The target is a YugN-like family protein, or possibly one domain of it. The site is a face of β-strands and adjoining loops, where exposed aromatic side chains lie among charged ones. The binder is an 83-residue helical minibinder.

Target sequence: MIFENTGLVGLQSDLLYLDESAEKAGFIRWQWEYYRATYDCKIEDSAGGGDYFLRVNTRAVEGKLEKPDAVLAIEAVYLGKATFPHGLEYESSVPQTVLNTAGERILELKRLLEA

Starting binder sequence: SKEIKEKYKNQIEDNQTIFNIYMREGSFTLELAIDLLKQLKEVFEIFGIDTSLVDEALKDVGKLKKEEYFEMFSILFIYFRNQ

Predicted structure:
């Protein structure tokens, strides 16, 4: 599922501050390239429905991700169900408990980035 | 086709993320390792990539310690990306 109207899309931060803020909000950075990173938070469905990944996609708008003063912009926020080993899928309905946790992580990240 | 290859490339990238987080948590099992190796073999075949590295990994996976899973899969992911 794509999270729309989170207030995250378009926010910018230097890499060092974004990493610190994302970690406080429960995210782990995964880097594909010099100019793109994802921040992922695993959310387990306590009712046994499997694992979900809250994913925040970012892109460098200034500099490169190897430098702490690179500036990243948030491009999208996704919540995908793990279908390992077939990646993430975004089409299934999401349990309310998972949605609540995702919302809390998003609000905390937004609060930190707007501070 | 290009569309099919892009789909499998995206699956591999998603699986790297899932793998890394499961390894960090200690929740990556032998069954998941075998499933991932089988999926990687299918992807290599679709991309026309020599499968011998994956075939050797499948023979050896049952003998590996969990710490060795990270090294093995990192080699396979890097090998795939460099093709």
């Amino acid at each position: 599922m794509i999270f729309e109207n989170t207030g995250l899309v378009g926010l910018q931060s230097d890499l060092l501050y974004l990493d610190e803020s994302a970690e406080k909000a429960g995210f782990i950075r995964w880097q594909w390239e010099y100019y793109r990173a994802t921040y992922d938070c695993k959310i387990e469905d306590s009712a046994g429905g499997g694992d979900y990944f809250l994913r925040v996609n970012t892109r460098a708008v200034e500099g490169k991700l190897e430098k702490p003063d690179a500036v990243l912009a948030i491009e999208a926020v996704y919540l995908g169900k793990a279908t390992f080993p077939h990646g993430l899928e975004y089409e299934s309905s999401v349990p309310q408990t998972v949605l609540n946790t995702a919302g809390e992580r998003i609000l905390e990240l937004k609060r930190l980035l707007e501070a | 086709s290009k569309e099919i290859k892009e789909k499998y490339k995206n699956q591999i990238e998603d699986n790297q993320t899932i793998f890394n987080i499961y390894m960090r948590e200690g929740s990556f099992t032998l069954e998941l390792a075998i499933d991932l190796l089988k999926q990687l073999k299918e992807v290599f075949e679709i991309f026309g990539i020599d499968t011998s590295l994956v075939d050797e990994a499948l023979k050896d996976v049952g003998k590996l310690k969990k710490e060795e899973y990270f090294e093995m899969f990192s080699i396979l992911f890097i090998y795939f990306r460099n093709q």

All structures and binding effects described here are computed, and none is measured. At the start, the binder's first helix runs across the target's strands, from Trp30 and Trp32 past Arg55 and Phe53 to Lys42, while its second helix meets the loop bearing the target's Phe84 and Pro85. Each trial makes its substitutions in the incumbent, the best design so far, and is compared with it.

Trial 1 is Y22N, replacing a first-helix tyrosine that hydrogen-bonds to the target's Asp51. The predicted verdict is detrimental. The variant cannot be placed on the target with confidence. Asparagine can form hydrogen bonds, but probably lacks the reach to make this one.

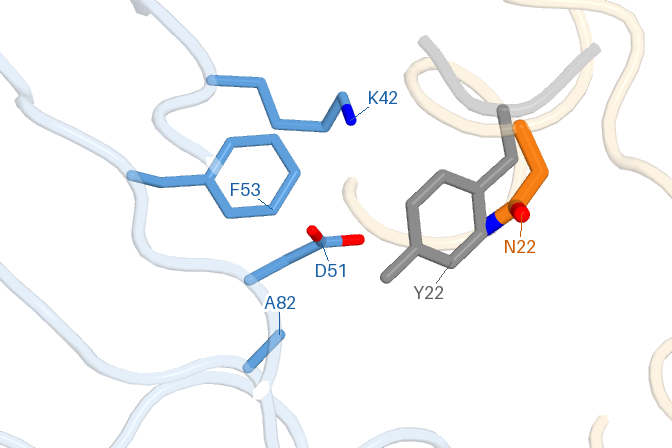
Y22N overlaid on the incumbent's pose near the target's Lys42, Asp51 and Phe53, with the old side chain gray, the new one orange and target residues blue. Throughout, dashed lines are the polar contacts of just the one model drawn; the text follows the consensus of the predictions, so the two can differ.

Trial 2 is N15L/T17I. In the binder, Asn15 lies against the target's Phe84 and Pro85 and hydrogen-bonds to the backbone of Pro85 and Gly87, while Thr17 touches the target's Asp40 and hydrogen-bonds to Arg55. The pair yields a binder predicted to grip far less firmly. No reliable pose emerges. Neither new side chain can hydrogen-bond, so either could be responsible.

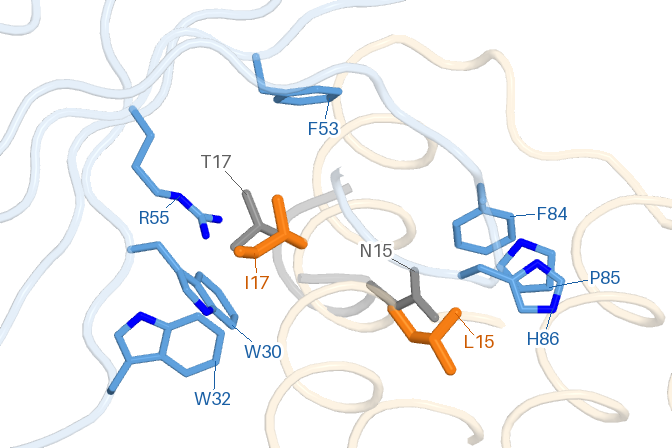
N15L/T17I overlaid on the incumbent's pose, with the target's Arg55, Phe84 and Pro85.

Trial 3, Y22R, returns to the tyrosine bonded to the target's Asp51. With arginine there, predicted binding weakens, and the placement is uncertain. Arginine is long and could in principle pair with aspartate, so the position seems to need something more, perhaps tyrosine's rigid ring.

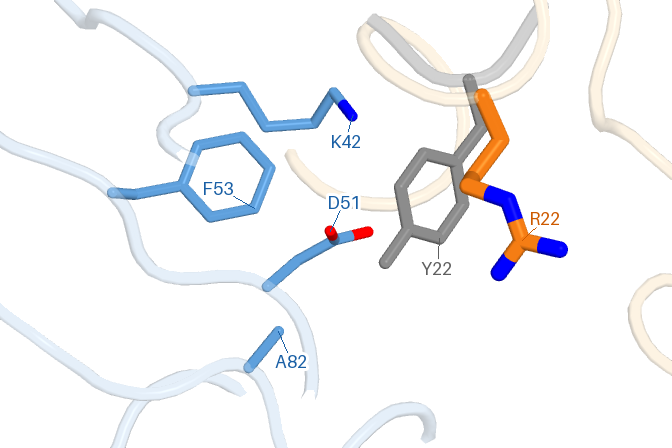
Y22R overlaid on the incumbent's pose, near the target's Lys42, Asp51 and Phe53.

Trial 4 is Q16E, at a first-helix glutamine resting against the target's Trp30 and Trp32. The prediction marks it as affinity-enhancing. Glutamate has nearly the same shape and touches the same tryptophans, so the contacts do not explain the gain. Q16E joins the incumbent.

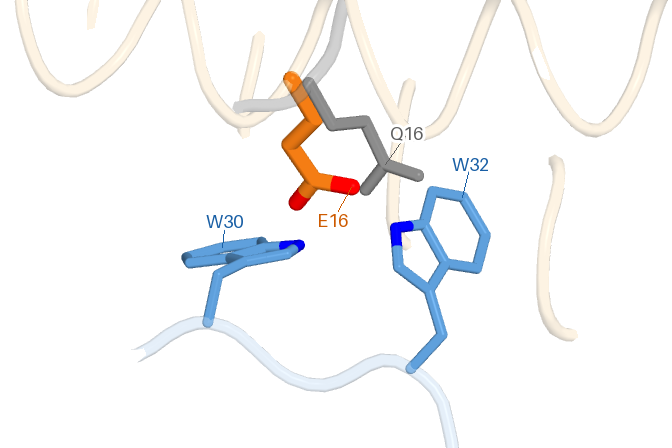
Q16E beside the target's Trp30 and Trp32.

Trial 5 is N15L/Q39M. The binder's Asn15 bonds to the backbone of the target's Pro85 and Gly87, and Gln39, in the second helix, touches Pro85. Compared with the incumbent, the variant shows a large loss of predicted affinity and has no dependable pose. N15L is common to this trial and trial 2, which casts suspicion on losing the backbone bonds, though it is never tested alone.

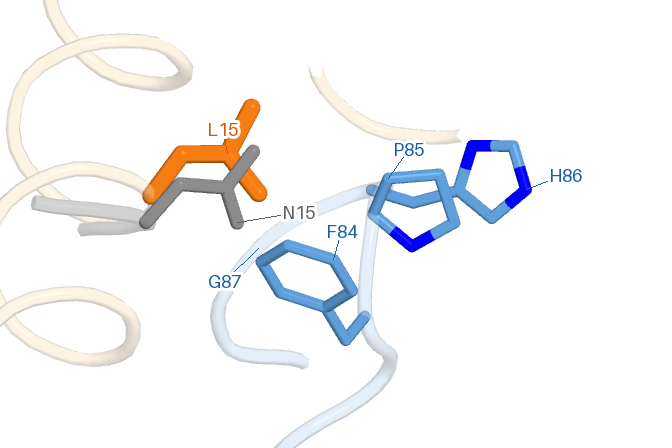
N15L beside the target's Phe84, Pro85, His86 and Gly87.

Trial 6 is I21L/E25Y. The binder's Ile21 sits on the target's Lys42 and Phe53, and Glu25 forms a salt bridge with that lysine. The expectation is that the pair weakens binding greatly. The model finds no convincing arrangement. Tyrosine gives up the charge pair and leucine changes the branching against Phe53, and the two effects cannot be separated.

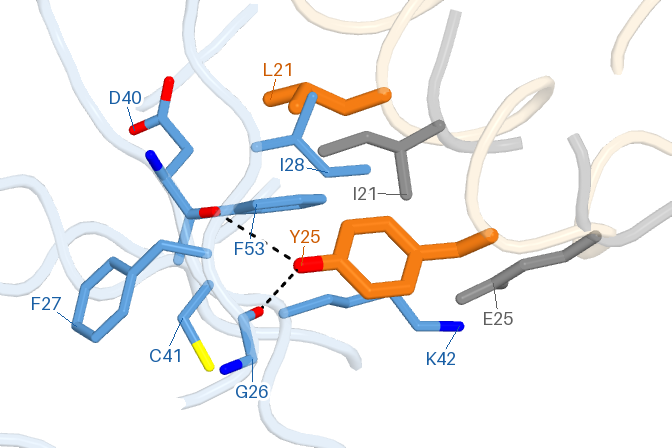
I21L/E25Y with the target's Ile28, Asp40, Lys42 and Phe53.

Trial 7, I21D, changes only the isoleucine on the target's Lys42 and Phe53. The computed verdict is strongly detrimental, with no trustworthy pose. Aspartate might seem a partner for the lysine, but it probably strips nonpolar cover from Phe53 and buries a charge near the target's Asp40.

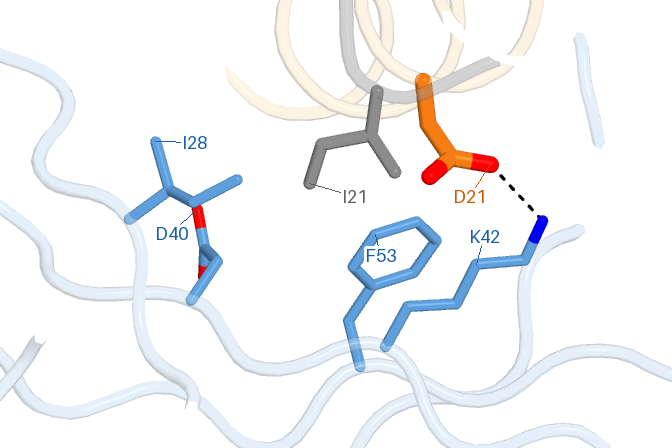
I21D among the target's Ile28, Asp40, Lys42 and Phe53.

Trial 8 is Q39Y/E68Q. The binder's Gln39 touches the target's Pro85, while Glu68, in the fourth helix, makes no lasting contact. The result is a binder modelled to grip less firmly. The new tyrosine reaches the target's His86 as well as Pro85, position 68 stays clear, and the binder's Glu16 loses the target's Trp32. The added contact may come at the cost of fit elsewhere.

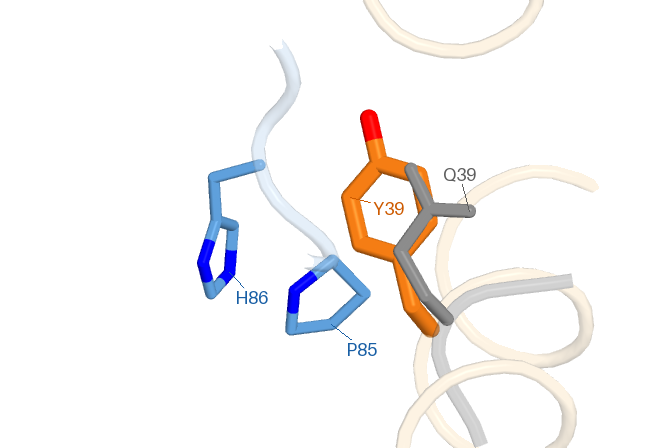
Q39Y next to the target's Pro85 and His86.

Trial 9 is E25R, at the glutamate paired with the target's Lys42. With this substitution, predicted binding weakens sharply, and the binder has no well-defined position. Reversing the charge likely turns attraction into repulsion, and the loss of the salt bridge could also account for trial 6.

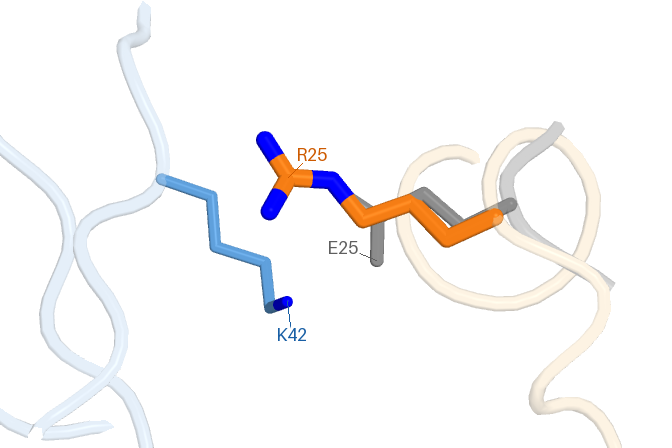
E25R overlaid on the incumbent's pose, beside the target's Lys42.

Trial 10, Y22D/Q39M, replaces the tyrosine bonded to the target's Asp51 and the glutamine touching its Pro85. The prediction is strongly affinity-reducing, and no pose is credible. Like the other replacements at binder position 22, aspartate lacks the ring, and it may also repel Asp51. A contribution from Q39M cannot be excluded.

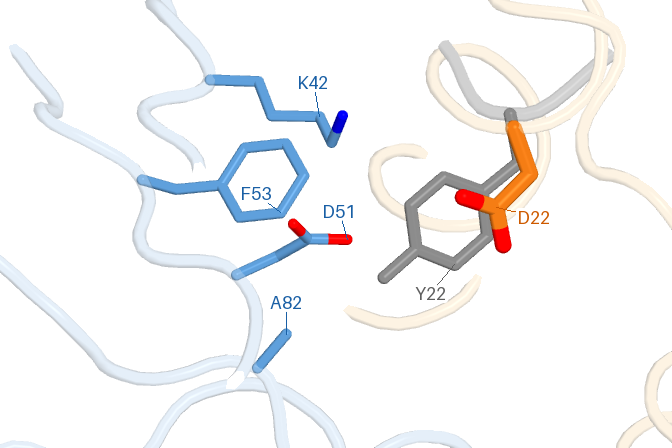
Y22D overlaid on the incumbent's pose, near the target's Lys42, Asp51 and Phe53.

Trial 11 is R24M/L36F. The binder's Arg24 touches the target's Ile28, and Leu36, in the second helix, touches its Phe84. Against the incumbent, the variant shows a loss of predicted affinity. Methionine keeps Ile28 and adds Trp30, and the new phenylalanine still meets Phe84. These contacts do not account for the loss, though the larger ring may crowd the loop.

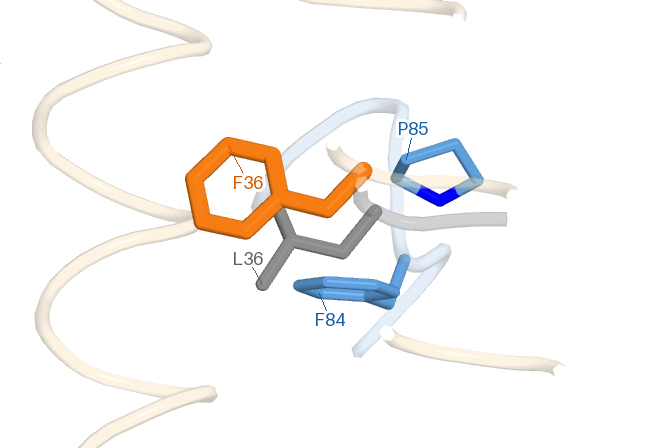
L36F beside the target's Phe84 and Pro85.

Trial 12, L32I/L36M, alters two second-helix leucines that both contact the target's Phe84. The pair is expected to weaken binding greatly. Both new residues still touch Phe84, methionine adds Pro85, and the binder's Tyr22 now meets Phe84 too. The contacts offer no explanation, but leucine's shape may matter, and β-branched isoleucine is less suited to a helix.

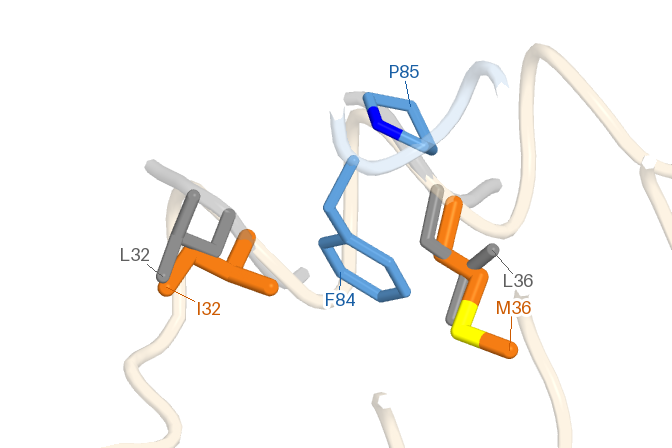
L32I/L36M around the target's Phe84 and Pro85.

Trial 13 is I12R/F28I. The binder's Ile12 only grazes the target's Trp32, while Phe28, in the loop after the first helix, rests against the target's Phe84. The modelled verdict is strongly detrimental, and the docking is unresolved. Losing the contact between two aromatic rings is a plausible cause, although the new arginine may share the blame.

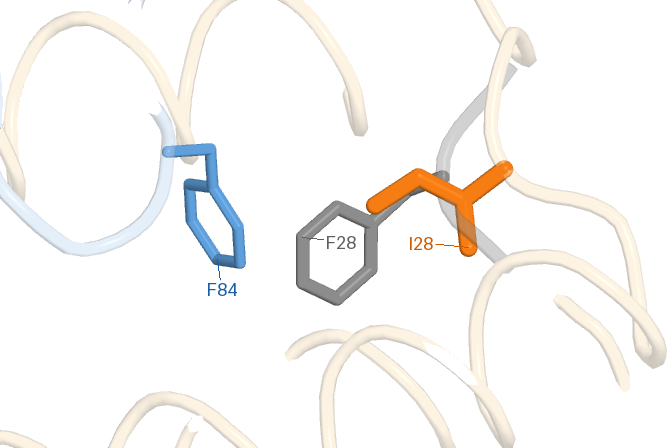
F28I beside the target's Phe84.

Trial 14 is E13Y/T17L. In the incumbent, Glu13 touches the target's Trp32 and Thr17 touches its Asp40. The pair yields a binder predicted to grip far more firmly. The tyrosine lies against the target's Trp30, Gln31, Trp32 and Thr38, with hydrogen bonds to Thr38 and the Trp30 backbone. The leucine meets the target's Ile28, Trp30, Asp40 and Phe53.

Nearby, the binder's Glu16 trades its packing against the target's Trp32 for a hydrogen bond, Ile21 shifts from the target's Lys42 to Ile28, and Ile18 leaves the target's Gly87. The larger side chains probably cover an aromatic surface that was underused, though the credit cannot be divided here. Both are carried forward.

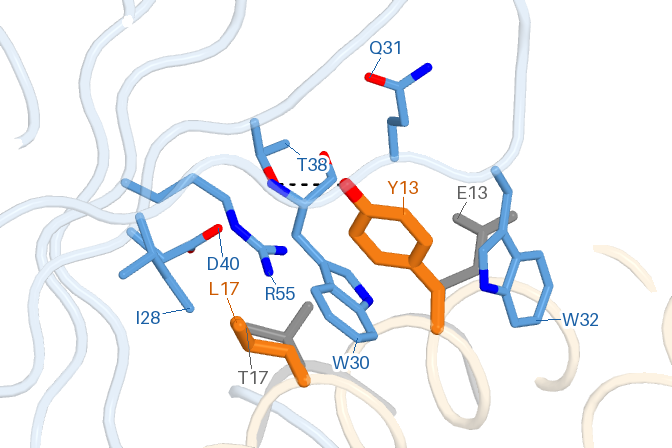
E13Y/T17L with the target's Ile28, Trp30, Gln31, Trp32, Thr38 and Asp40.

Trial 15 is L32K/F77R. The binder's Leu32 contacts the target's Phe84, and Phe77, in the fourth helix, has no persistent contact. With these substitutions, predicted binding weakens sharply. The lysine still touches Phe84 and the arginine reaches the target's Trp32. The binder's Tyr13 and Ile18 gain contacts, but its Phe28 loses the target's Phe84 and its Tyr22 loses the target's Lys42. A charge in the nonpolar cluster around Phe84 may be disruptive.

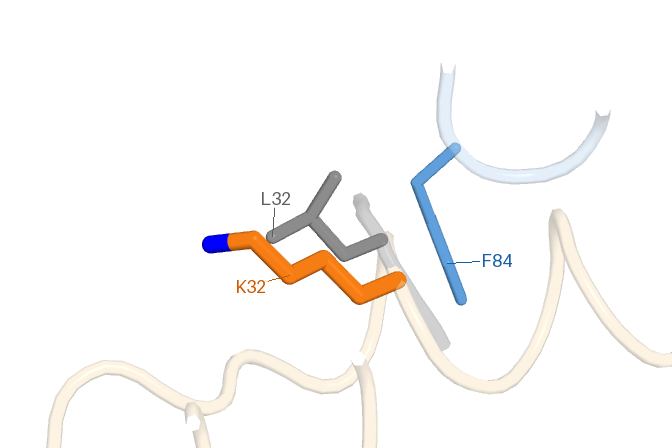
L32K beside the target's Phe84.

Trial 16, F77R/Y79F, changes two fourth-helix residues, neither in steady contact with the target. The prediction marks the pair as affinity-enhancing. Arg77 meets the target's Trp32, while Phe79 stays off the interface. The binder's Lys9 gains a salt bridge to the target's Glu33, Glu16 a hydrogen bond to Trp30, and Tyr13 one to the Thr38 backbone. In exchange, Tyr13's own backbone bond to Trp30 goes, as does the packing of the binder's Arg81 against Trp32.

Arginine often lies favorably against a tryptophan ring, which may help here, though neither substitution is isolated. Both enter the incumbent, and the result points to L32K as the likelier problem in trial 15.

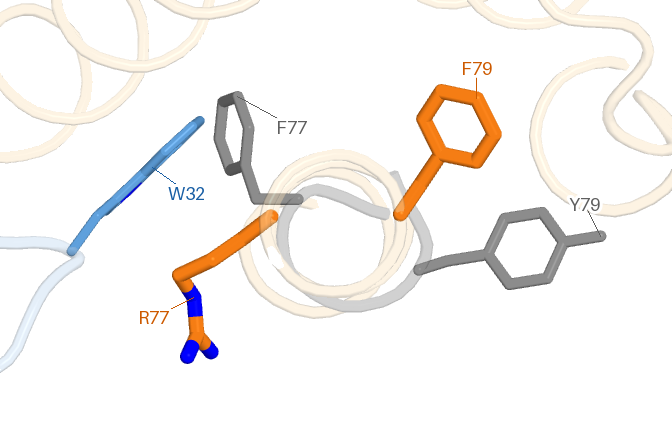
F77R/Y79F with the target's Trp32, the earlier binder overlaid on the new pose.

Trial 17 is Y13L, at the tyrosine that spans the target's Trp30, Gln31, Trp32 and Thr38 and hydrogen-bonds to Trp30 and Thr38. Relative to the incumbent, the variant shows a loss of predicted affinity. Leucine keeps only contact with Trp32 and a backbone hydrogen bond to Trp30, and the binder's Glu16 loses its bond to Trp30. Hydrophobicity alone apparently cannot replace tyrosine's broad ring and hydroxyl.

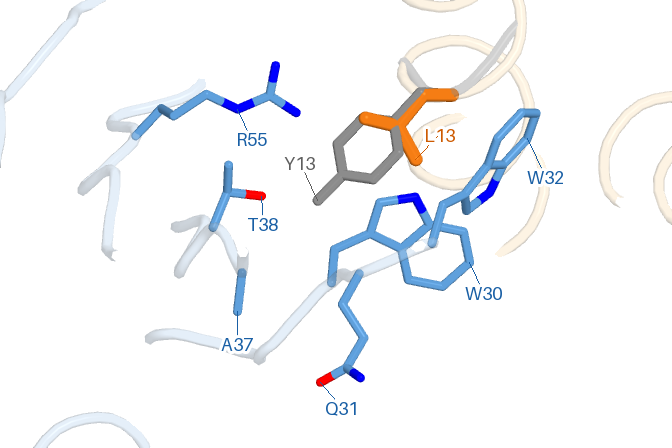
Y13L among the target's Trp30, Gln31, Trp32 and Thr38.

Trial 18 is N20T/Q39L. The binder's Asn20 rests on the target's Trp30, and Gln39 now touches both Pro85 and His86 of the target. The pair is expected to weaken binding greatly, and no reliable complex emerges. Threonine's branching may fit poorly against Trp30, or position 39 may need its amide.

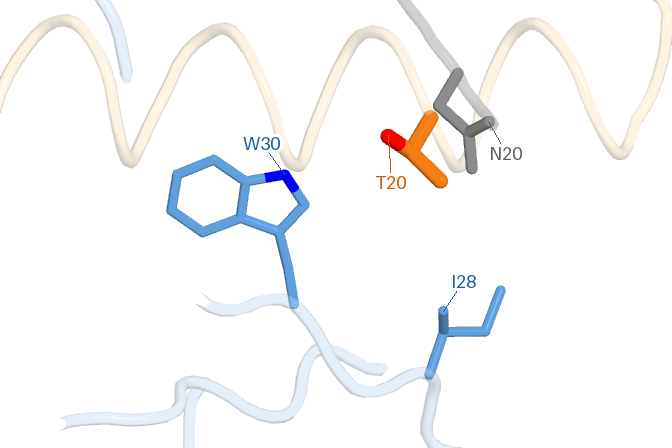
N20T near the target's Ile28 and Trp30.

Trial 19, E25H/R77Y, replaces the glutamate paired with the target's Lys42 and the arginine against its Trp32. The predicted verdict is strongly detrimental, with the pose left uncertain. Like tyrosine and arginine at binder position 25, histidine cannot supply the negative charge, which probably matters, although R77Y may add to the loss.

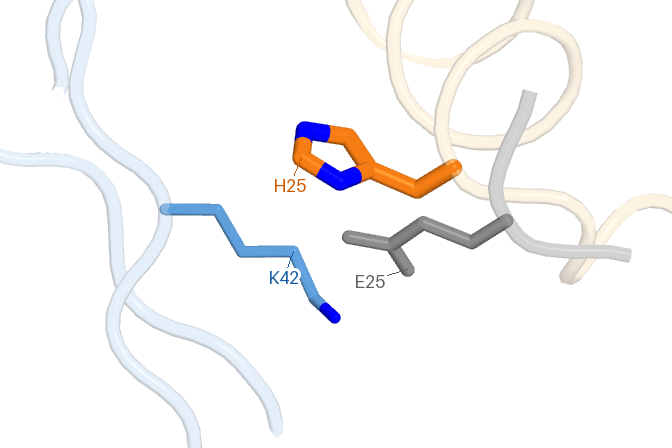
E25H overlaid on the incumbent's pose, beside the target's Lys42.

The best design overall is the incumbent from trial 16, carrying E13Y/Q16E/T17L/F77R/Y79F. It is predicted to bind far better than the starting design, and its interface is modelled with confidence.

Final binder sequence: SKEIKEKYKNQIYDNELIFNIYMREGSFTLELAIDLLKQLKEVFEIFGIDTSLVDEALKDVGKLKKEEYFEMFSILRIFFRNQ

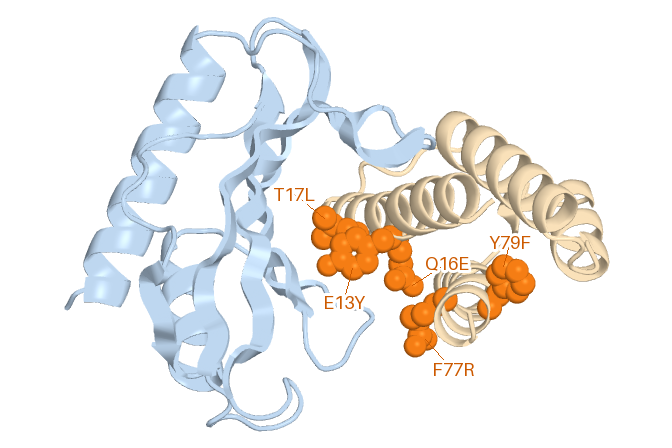
The whole final complex, with the target pale blue, the binder pale orange and side chains that differ from the start as orange spheres.

The predictions favor a binder whose first helix covers the target's aromatic residues and is held by polar contacts along its length. Around the target's Trp30 and Trp32, they favor tyrosine at binder position 13, glutamate at 16 and, in combination, leucine at 17 and arginine at 77 with phenylalanine at 79. Over the target's Phe53, position 21 does best with nonpolar isoleucine. The clearest polar preferences are tyrosine at 22 for the target's Asp51 and glutamate at 25 for its Lys42. Asparagine at 15, bonded to the target's loop backbone, also appears worth keeping. The binder's Asp14 pairs with the target's Arg55 and its Ile18 meets Phe53, Phe84 and Leu88, but neither is tested.

Around the target's Phe84 and Pro85, the predictions favor retaining the binder's Phe28, Leu32, Leu36 and Gln39, though this evidence comes from paired substitutions. They disfavor a positive charge facing Lys42, an acid over Phe53, loss of the tyrosine at 13 or 22, and probably any charge or reshaping in the cluster around Phe84. Added contact alone is a poor guide, since several variants touch new target residues and are still predicted to bind less well.